# Editing a minibinder against a Caenorhabditis histone acetyltransferase

Target, a Caenorhabditis histone acetyltransferase or a domain of it: MINLSNPSAIEPEIRQRVQQHLVFVIHSHTCLKRDQENANRISSGQPPRHPPCHLEHCDTFKQLLRHMFECRLGPICSTKYCSSSRKIMKHWKECRDVECVVCAPIRAAQT

Starting binder: NEEEEEYGLPSDEEQLEFIKSLISYPPASKLEVLFAVLFFTNVGRRYAKKGDENGKKLLKLTEKYMSKIMKGEKIDPREAIEEMLEIYEKIQ

Predicted structure:
């Protein structure tokens, strides 16, 4: 189990895999929101606003995100990636440490 | 490490497919470039520990791009990924 209470104590390779996981989830969440906006516009007779995402494997994580939104099992969920993704997203959402070794590079990349 | 919790990532091959698609479909943000930098940092670290010269070169290159990300400097996503991938392929 990954302990995100002290990110600096996590081994570098594991920490970077957590960061990759988080980046993938954030990217896919943006794509999912864009897909939903496009669908809403099309259903009201308007053209889509965003181009489709062409990146490999983004759809896999969009499906994961849809599951997580509805999942009520939380930490005990056996769906692949659900529990770990919820844990890293909770940290990402709540972290206020501007020098967090996990979050800081991701925040910098978004600017 | 057999006690290691699953990271929620696709296989290394699937991650590489995602990274290569960025060459054809460059992202609007550096977020996807960071994904590539992180992947190649882990590869570079692994091989540099074995004394592999291309592993050391890859690690140094990923440090350069991480620094650019942290400083808010511009990065050409295609150029960055092609440069890292070129070294990666010499390791393979």
């Amino acid at each position: 189990m990954i302990n995100l209470s002290n990110p600096s104590a996590i081994e570098p390779e594991i920490r970077q895999r957590v960061q990759q996981h988080l980046v993938f989830v954030i990217h896919s969440h943006t794509c999912l929101k864009r897909d939903q906006e496009n669908a809403n516009r099309i259903s009201s007779g308007q053209p889509p606003r965003h181009p489709p995402c062409h990146l490999e494997h983004c759809d896999t994580f969009k499906q994961l995100l849809r599951h997580m939104f509805e999942c009520r099992l939380g930490p005990i969920c056996s769906t692949k990636y659900c529990s770990s993704s919820r844990k890293i997203m909770k940290h990402w959402k709540e972290c206020r440490d501007v020098e967090c070794v996990v979050c800081a590079p991701i925040r910098a990349a978004q600017t | 490490n057999e006690e290691e919790e699953e990271y929620g990532l696709p296989s290394d091959e699937e991650q590489l497919e995602f990274i290569k698609s960025l060459i054809s479909y460059p992202p609007a943000s550096k977020l996807e470039v960071l994904f590539a930098v992180l992947f190649f940092t882990n590869v570079g670290r692994r091989y540099a520990k074995k004394g592999d010269e291309n592993g050391k070169k890859l690690l140094k290159l990923t440090e350069k791009y991480m620094s650019k990300i942290m400083k808010g400097e511009k990065i050409d996503p295609r150029e960055a990924i092609e440069e890292m991938l070129e070294i990666y392929e010499k390791i393979q």

All structures and outcomes described here were predicted computationally, and none was measured.

## Step 1: p.Glu17Ser

Binder Glu17, in helix 2, hydrogen-bonded to target His57 and lay against the like-charged Glu56. With serine, the modelled interface was essentially unchanged, and the edit was dropped. Both contacts persisted, and removing the charge brought no evident benefit.

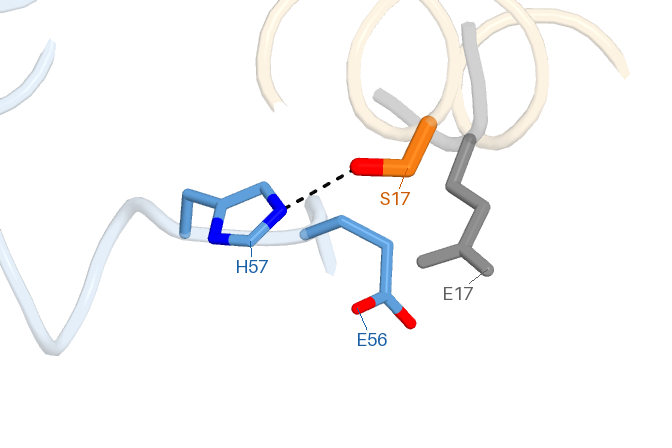
p.Glu17Ser beside target Glu56 and His57, with the old side chain gray, the new one orange and target residues blue. Dashes in these pictures mark polar contacts in a single prediction; the text goes by what most predictions agree on, which may be fewer bonds.

## Step 2: p.Glu3Tyr and p.Phe35His

Binder Glu3, in helix 1, had no lasting target contact, while Phe35, in helix 3, rested on target Gln20, Val23 and Phe24. The modelled interface improved, and both edits were carried forward. Tyr3 lay along target Glu13, Ile14 and Arg17 and hydrogen-bonded to Glu13, while His35 kept the old partners. Binder Glu4 also gained a salt bridge to target Lys80. Better anchoring of helix 1 is a plausible cause, but neither edit was tested alone.

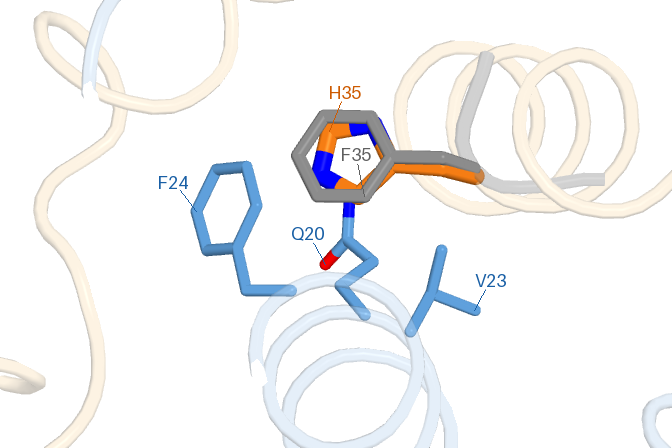
p.Phe35His with target Gln20, Val23 and Phe24.

## Step 3: p.Leu31Ile and p.Arg45Met

In binder helix 3, Leu31 packed against target Val23 and Ile26, and Arg45 hydrogen-bonded to target Gln16. This pair made the modelled interface deteriorate and was discarded. Ile31 traded target Ile26 for Ala109 and Gln110, and Met45 only grazed Gln16. Either the altered branching or the lost hydrogen bond could have been responsible.

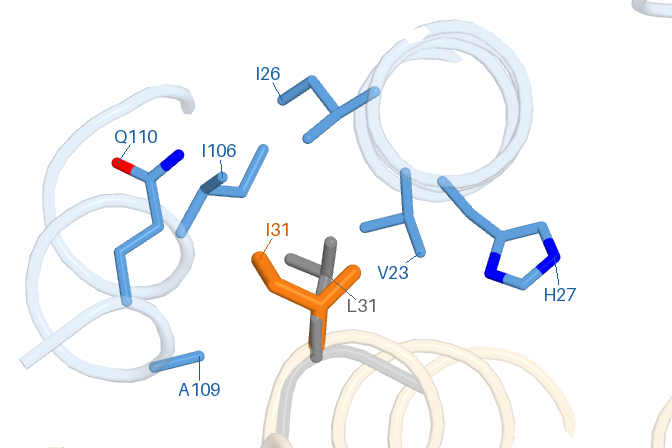
p.Leu31Ile among target Val23, Ile26, His27, Ile106, Ala109 and Gln110.

## Step 4: p.Ile69Phe

Binder Ile69, in helix 4, sat against target Ala108 and Ala109. The modelled interface held steady, and isoleucine stayed. The ring hardly reached either alanine, suggesting that close packing here mattered little.

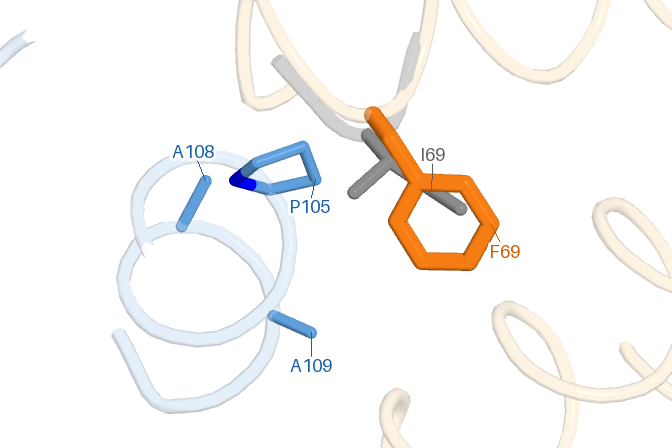
p.Ile69Phe near target Pro105, Ala108 and Ala109.

## Step 5: p.Leu34Thr

From helix 3, binder Leu34 contacted target Pro105, Ile106 and Ala109. Threonine left the modelled interface about level and was not adopted. It retained only Ala109, so this hydrophobic patch apparently tolerated a smaller, more polar partner.

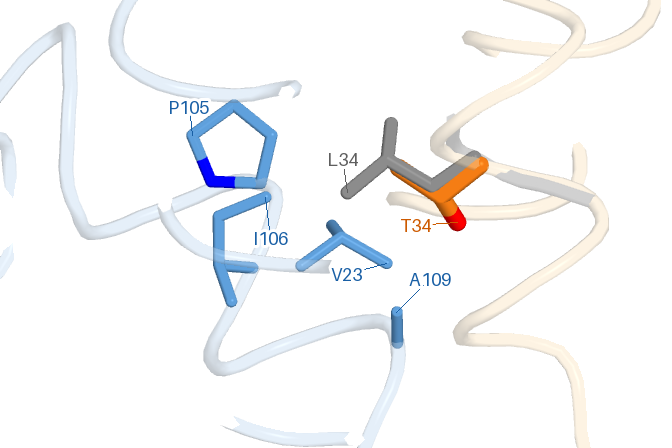
p.Leu34Thr with target Val23, Pro105, Ile106 and Ala109.

## Step 6: p.Glu14Gln

Binder Glu14, in helix 2, touched target His57 and hydrogen-bonded to Tyr81. No clear change in the modelled interface followed, and glutamate remained. The amide preserved both interactions, which probably did not require a charge.

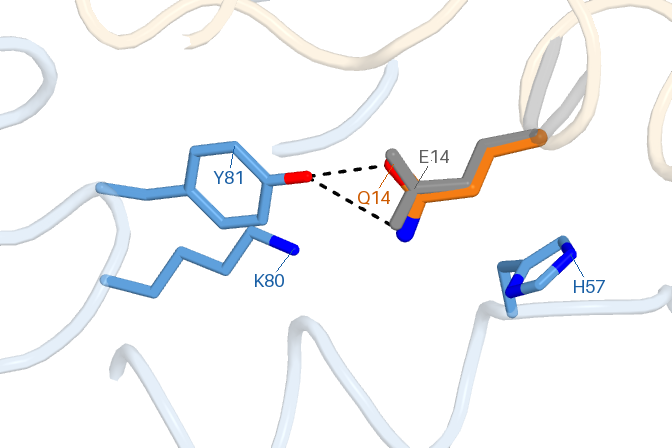
p.Glu14Gln beside target His57, Lys80 and Tyr81.

## Step 7: p.Lys30Glu and p.Leu34Ile

In binder helix 3, Lys30 leaned on target Ala109, and Leu34 on Pro105, Ile106 and Ala109. The modelled interface was comparable to that of the best design so far, which was retained. Both replacements kept their partners, and the charge reversal was perhaps tolerated because alanine is uncharged.

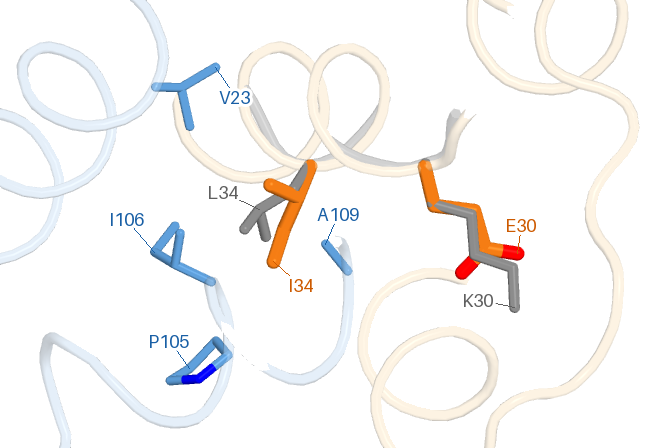
p.Leu34Ile and p.Lys30Glu with target Val23, Pro105, Ile106 and Ala109.

## Step 8: p.Ser11Phe

Binder Ser11, in the loop before helix 2, only brushed target Tyr81. The modelled interface deteriorated, so the edit was rejected. Phe11 found no stable partner, binder Tyr3 shifted from target Glu13 toward Val18 and His21, and the salt bridge to target Lys80 disappeared. The bulky ring may have disturbed the loop and displaced helix 1.

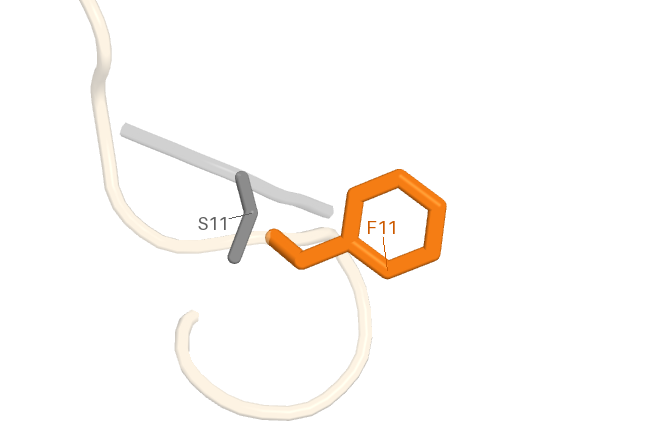
p.Ser11Phe, with no target residue near enough to be drawn.

## Step 9: p.Phe18Leu

Binder Phe18, in helix 2, lay against target Phe24 and Leu55. Leucine caused the modelled interface to deteriorate and was not kept. It reached the same residues, but helix 1 lost its polar links to target Glu13 and Lys80. The broad, nonpolar phenyl ring may have seated the binder better.

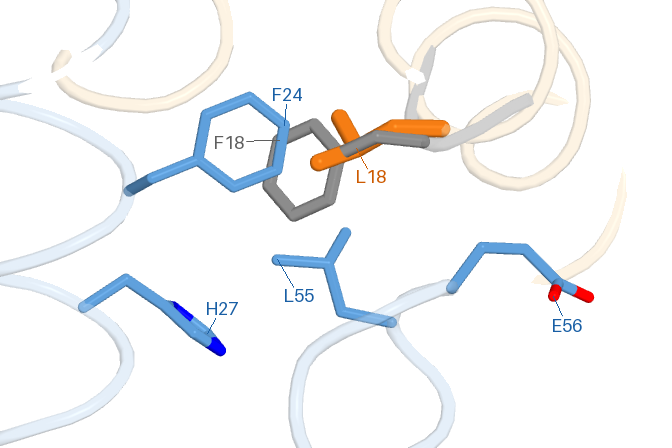
p.Phe18Leu with target Phe24, His27, Leu55 and Glu56.

## Step 10: p.Phe18Tyr and p.Leu31Phe

Binder Phe18 contacted target Phe24 and Leu55, and binder Leu31 contacted target Val23 and Ile26. The modelled interface deteriorated sharply, and both edits were abandoned. Tyr18 lost target Phe24, Phe31 extended to Gln110, and the links to Glu13 and Lys80 again broke. A hydroxyl in a nonpolar site, crowding at position 31, or both could explain this.

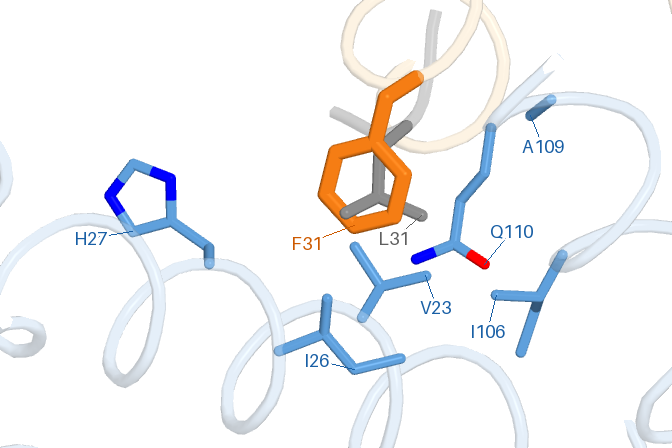
p.Leu31Phe among target Val23, Ile26, His27, Ile106, Ala109 and Gln110.

## Step 11: p.Leu31Phe and p.Phe39Leu

In binder helix 3, Leu31 rested on target Val23 and Ile26, while Phe39 scarcely met target Gln20. A large deterioration of the modelled interface ruled out the pair. Phe31 added target His27 and Gln110, Leu39 remained marginal, and the same helix 1 links were lost. Shared with step 10, Phe31 was the likeliest cause, perhaps through excess bulk, although it was never tested alone.

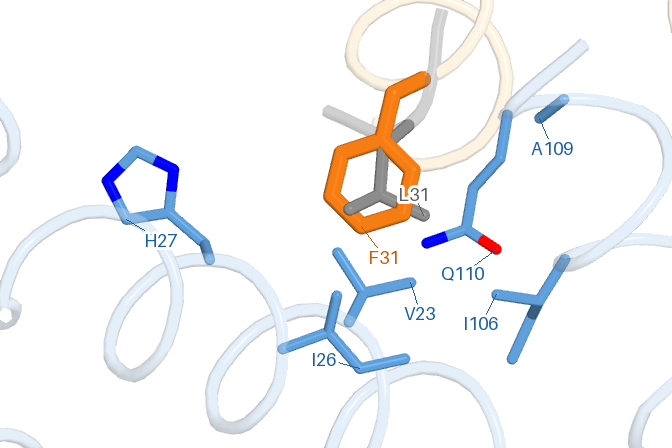
p.Leu31Phe with target Val23, Ile26, His27, Ile106, Ala109 and Gln110.

## Step 12: p.Glu4Leu

Binder Glu4, in helix 1, formed a salt bridge with target Lys80 and a hydrogen bond with Tyr81. The modelled interface neither improved nor deteriorated appreciably, and Glu4 stayed. Leucine packed against target Arg17 instead. The salt bridge therefore seemed replaceable, and its loss alone probably did not explain the earlier declines.

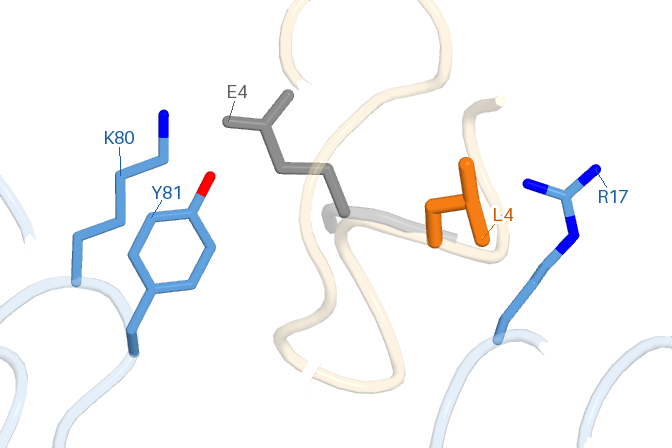
p.Glu4Leu near target Arg17, Lys80 and Tyr81.

## Step 13: p.Gln15Asn

Binder Gln15, in helix 2, hydrogen-bonded to target Gln20 and touched both it and Phe24. Shortening it improved the modelled interface, giving a new best design so far. Asn15 kept only the packing against target Gln20, while binder Tyr3 lost its hydrogen bond to target Glu13 and binder His35 left target Phe24. These contacts did not explain the gain.

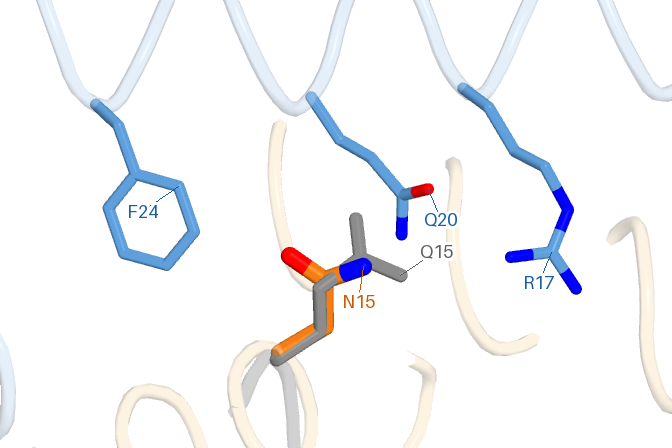
p.Gln15Asn with target Arg17, Gln20 and Phe24.

## Step 14: p.Asp12Asn and p.Glu14Ser

In binder helix 2, Asp12 formed a salt bridge with target Arg17, while Glu14 touched target His57 and hydrogen-bonded to Tyr81. The modelled interface stayed much the same, and neither edit was retained. Asn12 hydrogen-bonded to Arg17, and Ser14 kept only His57. Binder Glu4 now bonded to target Tyr81, possibly compensating.

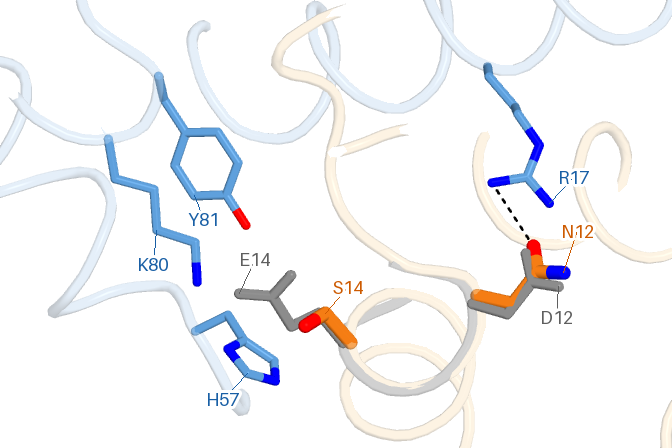
p.Glu14Ser and p.Asp12Asn with target Arg17, His57, Lys80 and Tyr81.

## Step 15: p.Leu38Asn

Binder Leu38, in helix 3, lay across target Gln16, Gln19 and Gln20. The edit made little difference to the modelled interface and was set aside. Asparagine kept these neighbours and hydrogen-bonded to Gln19, suggesting that this glutamine-rich surface accepted polar and nonpolar partners alike.

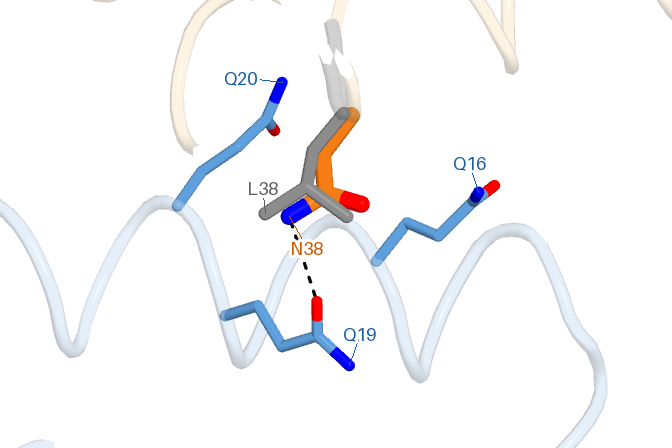
p.Leu38Asn against target Gln16, Gln19 and Gln20.

## Step 16: p.Asp12Trp

Binder Asp12 paired with the positive charge of target Arg17. The modelled interface was largely unaffected, and aspartate remained. Tryptophan made only glancing contact with the arginine, so this salt bridge also appeared dispensable.

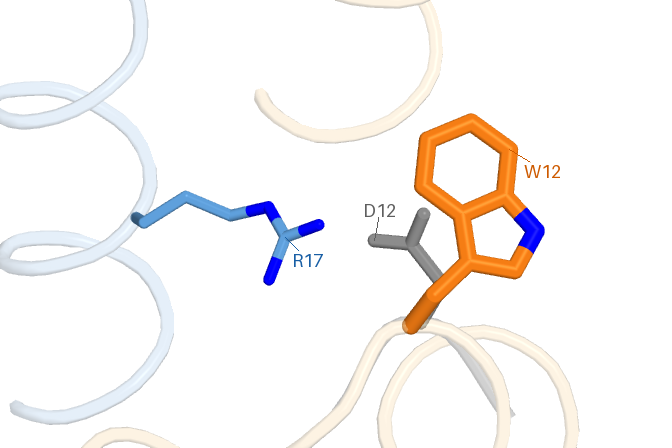
p.Asp12Trp beside target Arg17.

## Step 17: p.Tyr7Glu and p.Leu38Asn

Binder Tyr7, in helix 1, covered target Met1, Ile2 and Ile14, and binder Leu38 met target Gln16, Gln19 and Gln20. The modelled interface again showed no real change, and the edits were dropped. Glu7 lost Ile14 but hydrogen-bonded to the backbone of Met1 and Ile2, while Asn38 again bonded to Gln19. Polar contacts may have offset the lost packing.

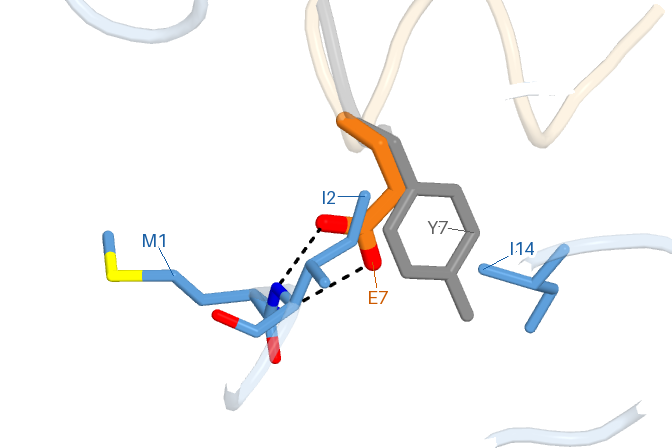
p.Tyr7Glu with target Met1, Ile2 and Ile14.

## The overall best design

The best design came from step 13 and carried p.Glu3Tyr, p.Gln15Asn and p.Phe35His. Its modelled interface was confidently predicted and greatly improved over the start.

Final binder: NEYEEEYGLPSDEENLEFIKSLISYPPASKLEVLHAVLFFTNVGRRYAKKGDENGKKLLKLTEKYMSKIMKGEKIDPREAIEEMLEIYEKIQ

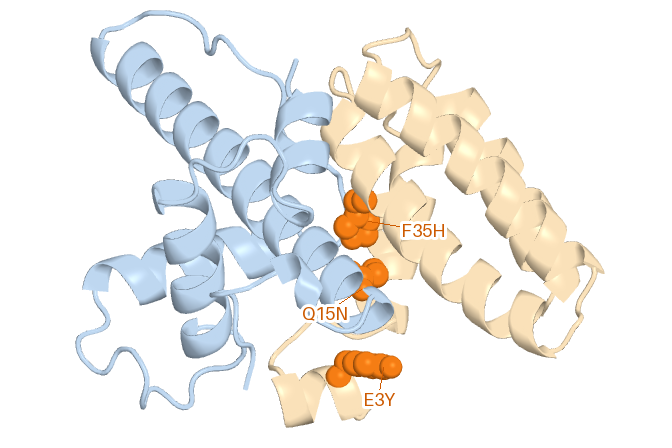
The final complex, with the target pale blue, the binder pale orange and side chains differing from the start as orange spheres.

## What the predictions favored against this target

The predictions favored a closely fitted hydrophobic centre, with binder Phe18 against target Phe24 and Leu55, and binder Leu31 against target Val23 and Ile26. Every variant altering either position fared worse, although only p.Phe18Leu was tested alone. Around this centre they favored the short amide of binder Asn15 at target Gln20. As a pair, they also favored aromatic Tyr3 along target Ile14 and Arg17 and polar His35 against target Gln20 and Val23.

Binder positions 4, 7, 12, 14, 17, 30, 34, 38 and 69 accepted the replacements tried without clear predicted gain or loss, and the salt bridges to target Lys80 and Arg17 each appeared optional. The changes to avoid were a bulky ring at binder loop position 11, a smaller side chain at 18 and, probably, phenylalanine at 31. Tyrosine at 18, isoleucine at 31, leucine at 39 and methionine at 45 remained suspect, having appeared only in unfavorable pairs.